# Designing a minibinder for ribonuclease P protein component 2

The target is ribonuclease P protein component 2 from Candidatus Bathyarchaeota, part of the enzyme that trims precursor tRNAs.

Target sequence: MPVREARRRYLMFQIVSEVGPGEKTLEEAIIRGILTLYGLKVLSQANPQLIEYDVKEKMGILRCSHTQLRQVRASLAYITSLEGLPASIQVKGVSGTLRALRRRSQSFTRPTPSSTSISVP

Our starting binder, 79 residues long: SPGSPEFEEAYLDMGDDFADYAIANGISYEQLRADRGLVERVMAILAKKNPAYAEVKAALMSSPKLYKEFMEDLEDKMQ

A model of the two together, with the target as the first chain:
């Protein structure tokens, strides 16, 4: 039988802050959180990618490897400020597929074509 | 316990293992949808290999809402 694709996790998140960070600022904060807590090896294994982000609503979808879901969740929770102002990133849902995540979520169903490269070298 | 990060992780992992097991053994989604006892038996097999799945199995068998969500997720994984 053909091998199924690599197992991924999709985290739908909401940023709670007066600041609405740009996509690049958010990507850098996520990478920094993972590096600070777990180091470069975990960052590489997690391969986090911001696959959707609505700057106005401060909501998005982050993809990572299934084996690092716990580390990624902790790293998002570790973020307490963005651009020098108080902020938190609330995980609103987690799923193994985008379809399942979108089916259960009414607030973030838009397919955003942009994929961000936040892999480490 | 349902709602914990540990439960969520096991739920998602068991769903992947379940789909893999079903595909490897030629079990279709239609068979699973029609036979709750078959679903429970596959979960029991998986829980013998990974004891963390036992709590997830118990929650699925006692919560119609959670069971329905699991089956919807399973359908997505098996397509």
């Amino acid at each position: 039988m053909p091998v199924r694709e690599a197992r991924r996790r999709y985290l739908m998140f909401q940023i709670v802050s007066e600041v609405g960070p740009g996509e690049k600022t958010l990507e850098e904060a996520i990478i920094r959180g993972i590096l600070t807590l777990y180091g470069l090896k975990v960052l590489s294994q997690a391969n986090p990618q911001l696959i959707e982000y609505d700057v106005k609503e401060k909501m998005g979808i982050l993809r990572c490897s299934h084996t690092q879901l716990r580390q990624v969740r902790a790293s998002l929770a570790y973020i307490t400020s963005l651009e020098g102002l108080p902020a938190s990133i609330q995980v609103k849902g987690v799923s193994g597929t985008l379809r399942a995540l979108r089916r259960r979520s009414q607030s973030f169903t838009r397919p955003t074509p942009s994929s961000t490269s936040i892999s480490v070298p | 316990s349902p709602g914990s990060p540990e439960f969520e992780e096991a739920y998602l992992d068991m769903g992947d293992d379940f789909a893999d097991y079903a595909i490897a053994n030629g079990i279709s989604y239609e068979q699973l949808r029609a036979d709750r006892g078959l679903v429970e038996r596959v979960m029991a097999i998986l829980a013998k290999k990974n004891p963390a799945y036992a709590e997830v199995k118990a929650a699925l068998m006692s919560s119609p809402k959670l069971y329905k969500e699991f089956m919807e997720d399973l359908e997505d994984k098996m397509q």

The target's site is rich in arginine: Arg7 lies in a loop, Arg9 on a strand, and Arg70, Arg73, Arg99, Arg103 and Arg104 in helices. Among them sit the uncharged Leu69, Val94, Ser95 and Thr97. The binder approaches with helices 1 and 5.

All structures and outcomes here are model predictions, not experimental results. Each design mutates the running best, initially the starting binder, and is compared with it.

## p.Leu12Val

Problem: Binder Leu12, in helix 1, packs against target Arg9, Val94 and Ser95. How does p.Leu12Val compare with the running best?

Solution: It is predicted to bind more weakly and is dropped. No reliable pose emerges, perhaps because the shorter, branched valine fits this patch poorly.

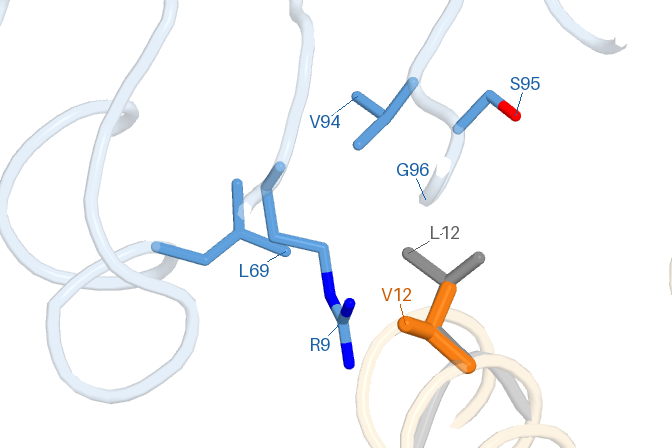
Binder p.Leu12Val overlaid on the earlier pose near target Arg9, Val94 and Ser95, with the old side chain gray, the new one orange and target residues blue. Throughout, dashed lines are the polar contacts of just the one model drawn; the text goes by what most predictions agree on, which may be fewer bonds.

## p.Glu9Gln

Problem: Binder Glu9, in helix 1, grazes target Arg70. Would ordering p.Glu9Gln give me a better binder?

Solution: No, a worse one by prediction, so we pass. Its placement is uncertain. Glutamine may surrender attraction to Arg70 without adding useful packing.

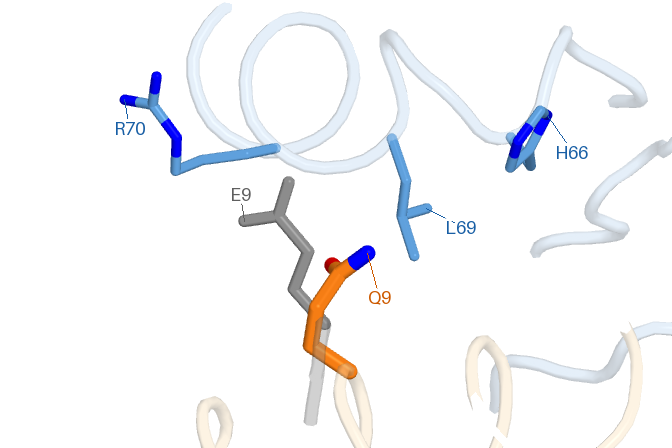
Binder p.Glu9Gln with target His66, Leu69 and Arg70.

## p.Asp76Ile

Problem: Binder Asp76, in helix 5, forms a salt bridge with target Arg103. Is p.Asp76Ile a weaker or stronger partner?

Solution: Weaker, the model suggests, and Asp76 stays. The variant has no dependable pose, plausibly because isoleucine cannot pair with arginine's positive charge.

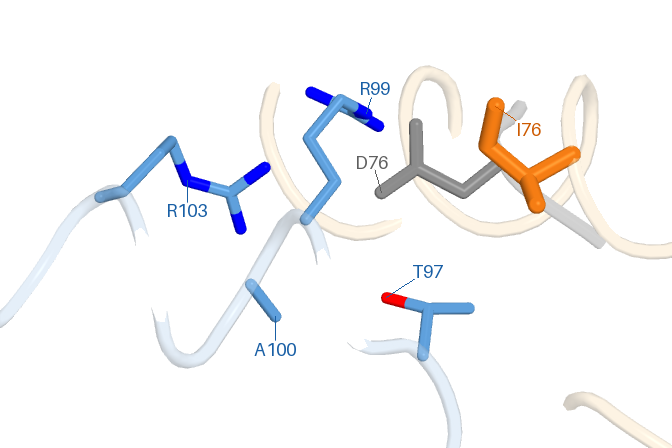
Binder p.Asp76Ile with target Thr97, Arg99 and Arg103.

## p.Asp16Tyr

Problem: Binder Asp16, in helix 1, makes salt bridges to target Arg4 and Arg9 and rests against Arg7. Can you tell me whether p.Asp16Tyr improves or worsens binding?

Solution: It greatly worsens predicted binding and is discarded. The model cannot place it confidently. A bulky neutral ring probably makes a poor substitute for an acid among arginines.

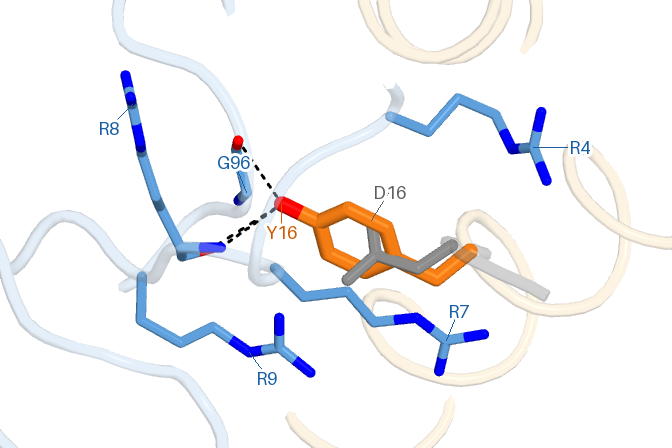
Binder p.Asp16Tyr with target Arg4, Arg7 and Arg9.

## p.Pro5Glu

Problem: Binder Pro5, early in helix 1, has no steady target contact. Does p.Pro5Glu improve binding, or is it a liability?

Solution: It improves computed binding and becomes the running best. Glu5 forms a salt bridge with target Arg73, which likely explains the gain: an idle position now offers a complementary charge.

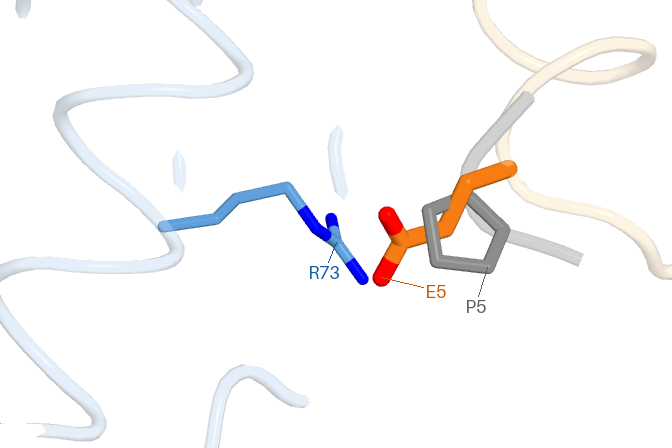
Binder p.Pro5Glu with target Arg73.

## p.Asp16Gln

Problem: In the new running best, binder Asp16 lies against target Arg7 and pairs with Arg9. Is p.Asp16Gln likely to make the binder stickier?

Solution: No, it is predicted to be far less sticky, and we leave it. Its pose is unresolved. Glutamine can hydrogen-bond, but that apparently cannot replace the charge.

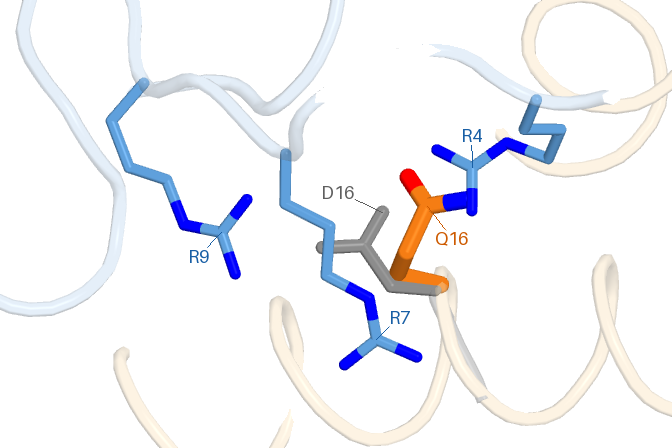
Binder p.Asp16Gln overlaid on the earlier pose near target Arg4, Arg7 and Arg9.

## p.Asp20Glu

Problem: Binder Asp20, in helix 1, forms salt bridges with target Arg4 and Arg7. How does p.Asp20Glu compare with the running best?

Solution: Modelled binding is about the same, so Asp20 stays. Glu20 keeps the Arg7 bridge but not the Arg4 one, suggesting that the latter matters little here.

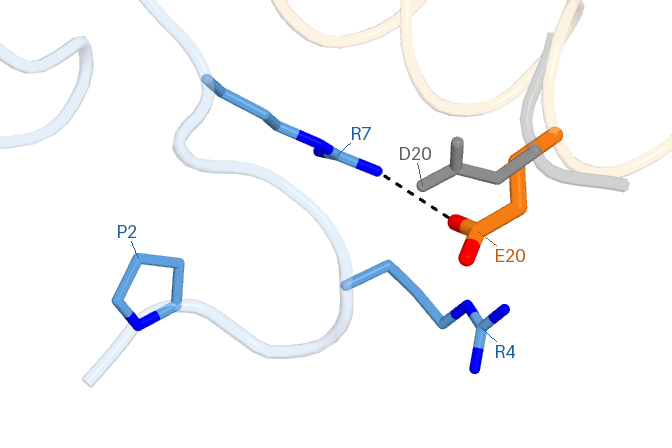
Binder p.Asp20Glu with target Pro2, Arg4 and Arg7.

## p.Glu6Tyr

Problem: Binder Glu6, in helix 1, makes no consistent target contact. Would ordering p.Glu6Tyr give me a better binder?

Solution: No, the prediction is a roughly equivalent one, which we skip. Tyr6 only brushes target Arg70, probably too lightly to matter.

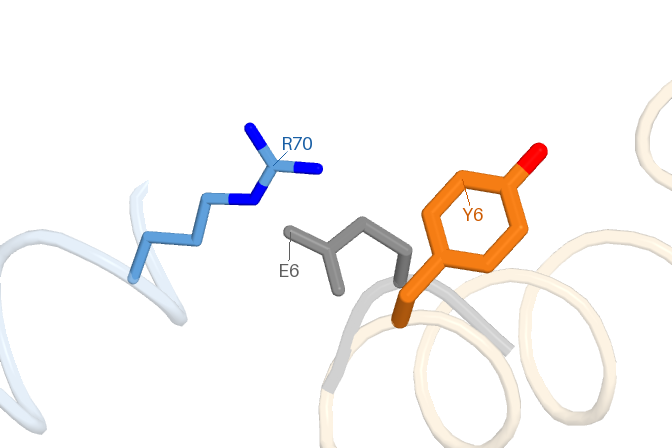
Binder p.Glu6Tyr with target Arg70.

## p.Glu8Leu

Problem: Binder Glu8, in helix 1, pairs with target Arg73 and packs against Val94. Is p.Glu8Leu a weaker or stronger partner?

Solution: Apparently neither, in the model, so Glu8 remains. Leu8 loses the salt bridge but still meets Val94. A better hydrophobic match may offset the missing charge.

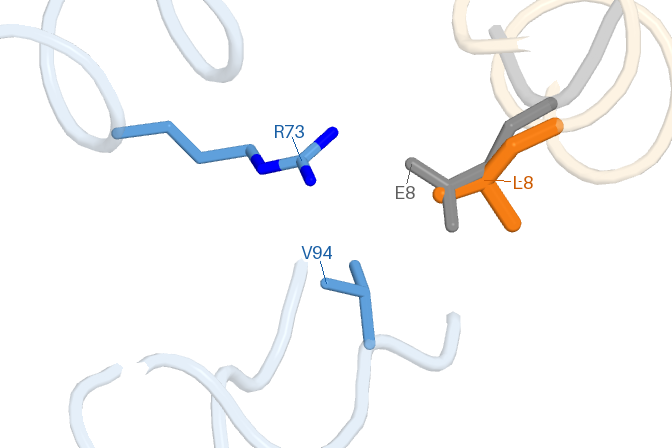
Binder p.Glu8Leu with target Arg73 and Val94.

## p.Asp16Tyr with Glu5 present

Problem: Binder Asp16 contacts target Arg7 and bridges to Arg9. With binder Glu5 in place, does p.Asp16Tyr improve or worsen binding?

Solution: It sharply worsens predicted binding and is rejected. Again there is no trustworthy pose. The extra acid at position 5 seemingly cannot compensate for losing this one.

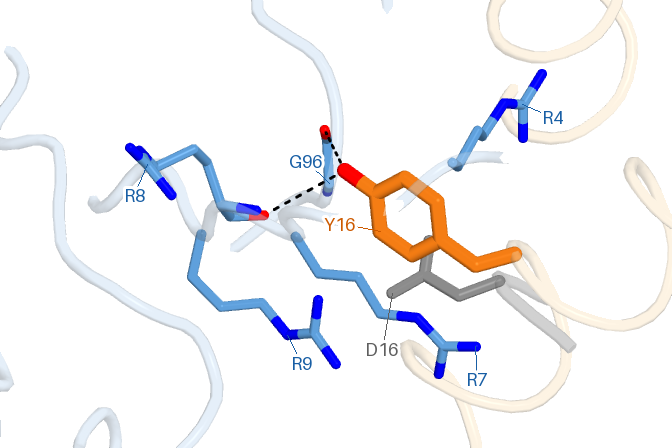
Binder p.Asp16Tyr with target Arg4, Arg7 and Arg9.

## p.Lys77Ile

Problem: Binder Lys77, in helix 5, makes only glancing contact with target Thr97. Does p.Lys77Ile improve binding, or is it a liability?

Solution: It is a major liability in the prediction, so Lys77 stays. The binder's position becomes uncertain, and lysine's faint contact does not explain so large a loss.

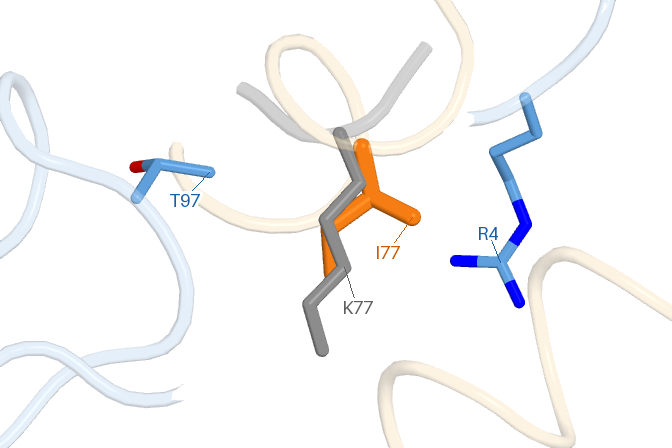
Binder p.Lys77Ile with target Arg4 and Thr97.

## p.Asp76Phe

Problem: Binder Asp76 now packs against target Thr97 and Arg99 and makes salt bridges to Arg99 and Arg103. Is p.Asp76Phe likely to make the binder stickier?

Solution: No, it is expected to be much less sticky and is set aside. No convincing complex emerges. As with isoleucine, removing the acid is the likely cause.

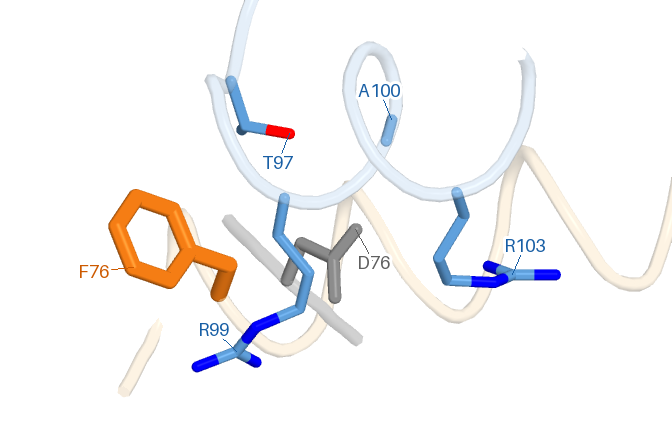
Binder p.Asp76Phe with target Thr97, Arg99 and Arg103.

## p.Leu12Phe

Problem: Binder Leu12 nestles against target Arg9, Val94 and Ser95. How does p.Leu12Phe compare with the running best?

Solution: It is predicted to bind far more weakly, so we keep leucine. The model settles on no firm pose. Smaller valine and larger phenylalanine both lose ground, suggesting that shape matters as well as hydrophobicity.

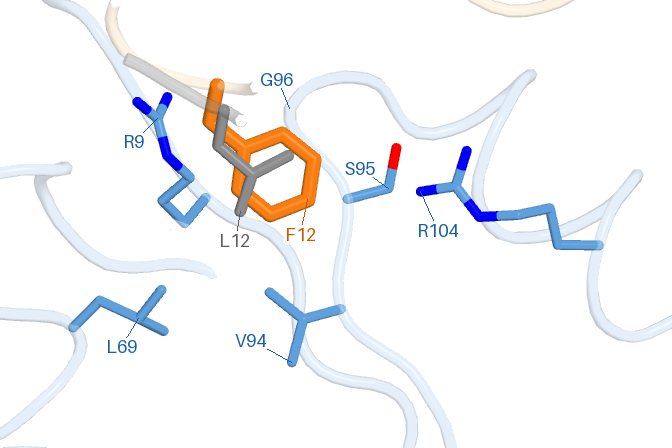
Binder p.Leu12Phe with target Arg9, Val94 and Ser95.

## p.Glu8Phe and p.Glu69Trp

Problem: Binder Glu8 bridges to target Arg73 and touches Val94, while binder Glu69, in helix 5, bridges to target Arg104. Would ordering p.Glu8Phe with p.Glu69Trp give me a better binder?

Solution: No, a worse one by computation, and neither mutation is kept. The docking is unreliable. Since leucine is tolerated at position 8, aromatic bulk or the lost Arg104 bridge may be responsible, but this design cannot separate the mutations.

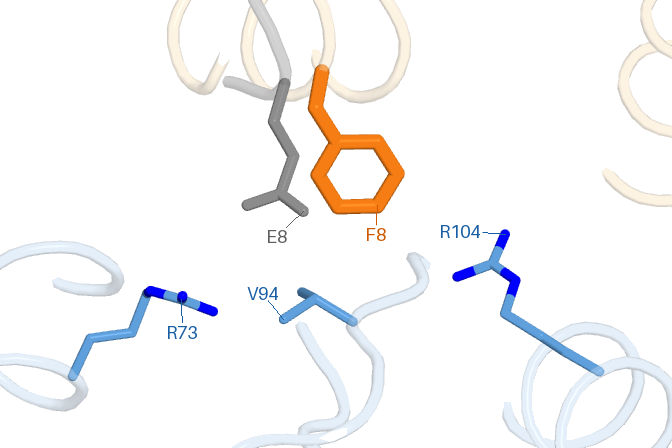
Binder p.Glu8Phe with target Arg73, Val94 and Arg104.

## p.Asp16Ser

Problem: Binder Asp16 sits against target Arg7 and pairs with Arg9. Is p.Asp16Ser a weaker or stronger partner?

Solution: Weaker, according to the model, and Asp16 stays. The pose is again doubtful. Serine costs less than tyrosine or glutamine, perhaps because it is small, but all lack the negative charge.

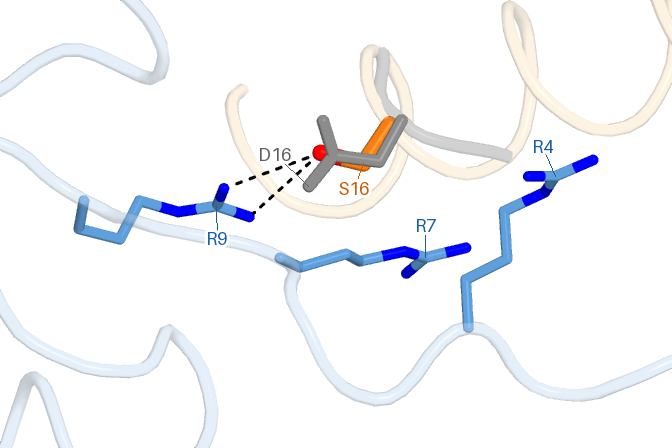
Binder p.Asp16Ser with target Arg4, Arg7 and Arg9.

## p.Glu9Ile and p.Ala24Lys

Problem: Binder Glu9 now packs against target Arg70 and forms a salt bridge with it. Binder Ala24, also in helix 1, has no steady target contact. Does p.Glu9Ile with p.Ala24Lys improve or worsen binding?

Solution: The pair greatly improves predicted binding and becomes the running best. Ile9 packs against Arg70, while Lys24 makes no lasting contact. Binder Glu5 switches its bridge from target Arg73 to Arg70, binder Glu6 also pairs with Arg70, and binder Leu12 gains a backbone hydrogen bond to target Arg9.

Isoleucine may offer nonpolar packing that glutamine could not, while neighboring acids take over the charge pairing. Neither mutation is tested alone, however, so the credit belongs to the pair.

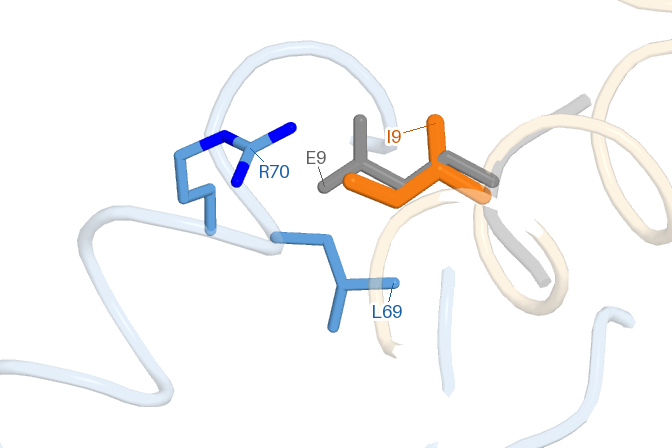
Binder p.Glu9Ile with target Leu69 and Arg70.

## p.Glu8Met

Problem: Binder Glu8 still pairs with target Arg73 and rests on Val94. Does p.Glu8Met improve binding, or is it a liability?

Solution: It improves modelled binding and is carried forward. Met8 packs against target Leu69, Arg73 and Val94. Binder Glu5 regains its Arg73 bridge and adds packing against Arg70.

Flexible methionine may fill this patch better than leucine while Glu5 covers the charge, though leucine was tried on an earlier running best.

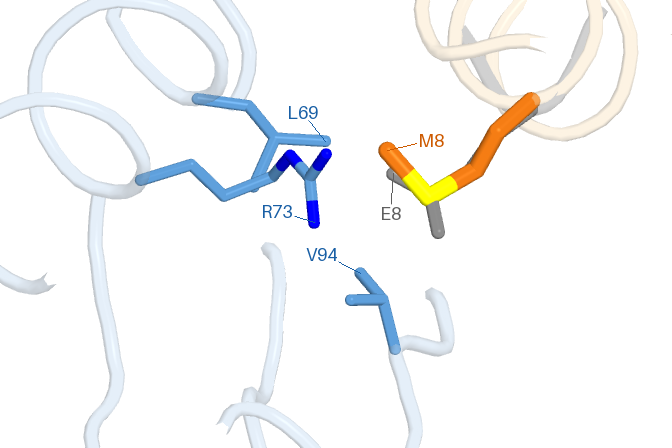
Binder p.Glu8Met with target Leu69, Arg73 and Val94.

## p.Asp13Glu and p.Asp16Pro

Problem: Binder Asp13 and Asp16, in helix 1, both bridge to target Arg9, and Asp16 also touches Arg7. Is p.Asp13Glu with p.Asp16Pro likely to make the binder stickier?

Solution: No, it is predicted to be far less sticky, and both mutations are dropped. No clear pose is found. Proline removes an acid and may disrupt the helix, but the effect of Glu13 alone is unknown.

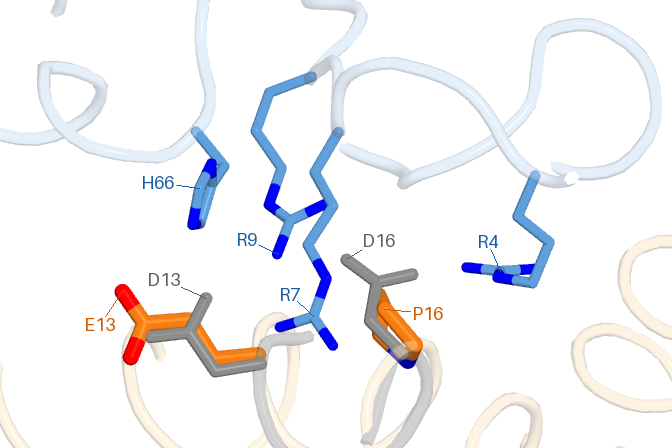
Binder p.Asp13Glu and p.Asp16Pro overlaid on the earlier pose near target Arg4, Arg7 and Arg9.

## What this target wants from a binder

The best design carries p.Pro5Glu, p.Glu8Met, p.Glu9Ile and p.Ala24Lys. It is predicted to bind far better than the start, with a confidently modelled interface.

Final sequence: SPGSEEFMIAYLDMGDDFADYAIKNGISYEQLRADRGLVERVMAILAKKNPAYAEVKAALMSSPKLYKEFMEDLEDKMQ

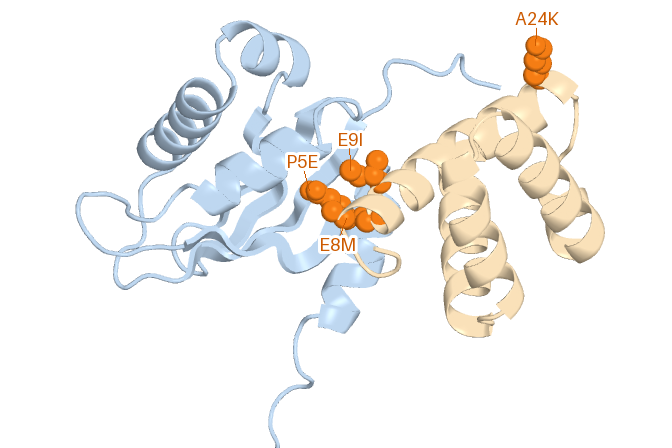
The final complex, with the target pale blue, the binder pale orange and side chains that differ from the start as orange spheres.

The predictions favor well-fitted nonpolar side chains flanked by acids. On binder helix 1, Leu12 covers target Arg9, Val94 and Ser95, Met8 meets Leu69, Arg73 and Val94, and Ile9, adopted together with Lys24, lies against Arg70.

Among the binder's acids, Glu5 pairs with target Arg70 and Arg73, Glu6 with Arg70, Asp13 and Asp16 with Arg9, and Asp17 and Asp20 with Arg7. On helix 5, binder Glu72, Asp73 and Asp76 engage the target's Arg99, Arg103 and Arg104 cluster, and the binder's terminal Gln79 hydrogen-bonds to Arg99.

In the binder, the predictions argue against removing the acid at 16 or 76, resizing Leu12, or introducing Gln9 or Ile77. Position 20 accepts either acid, and position 6 tolerated tyrosine before it gained its bridge. Trading an acid for a nonpolar residue looks most promising at positions 8 and 9, where the new side chain has a surface to pack against and a neighboring acid can pair with the arginine.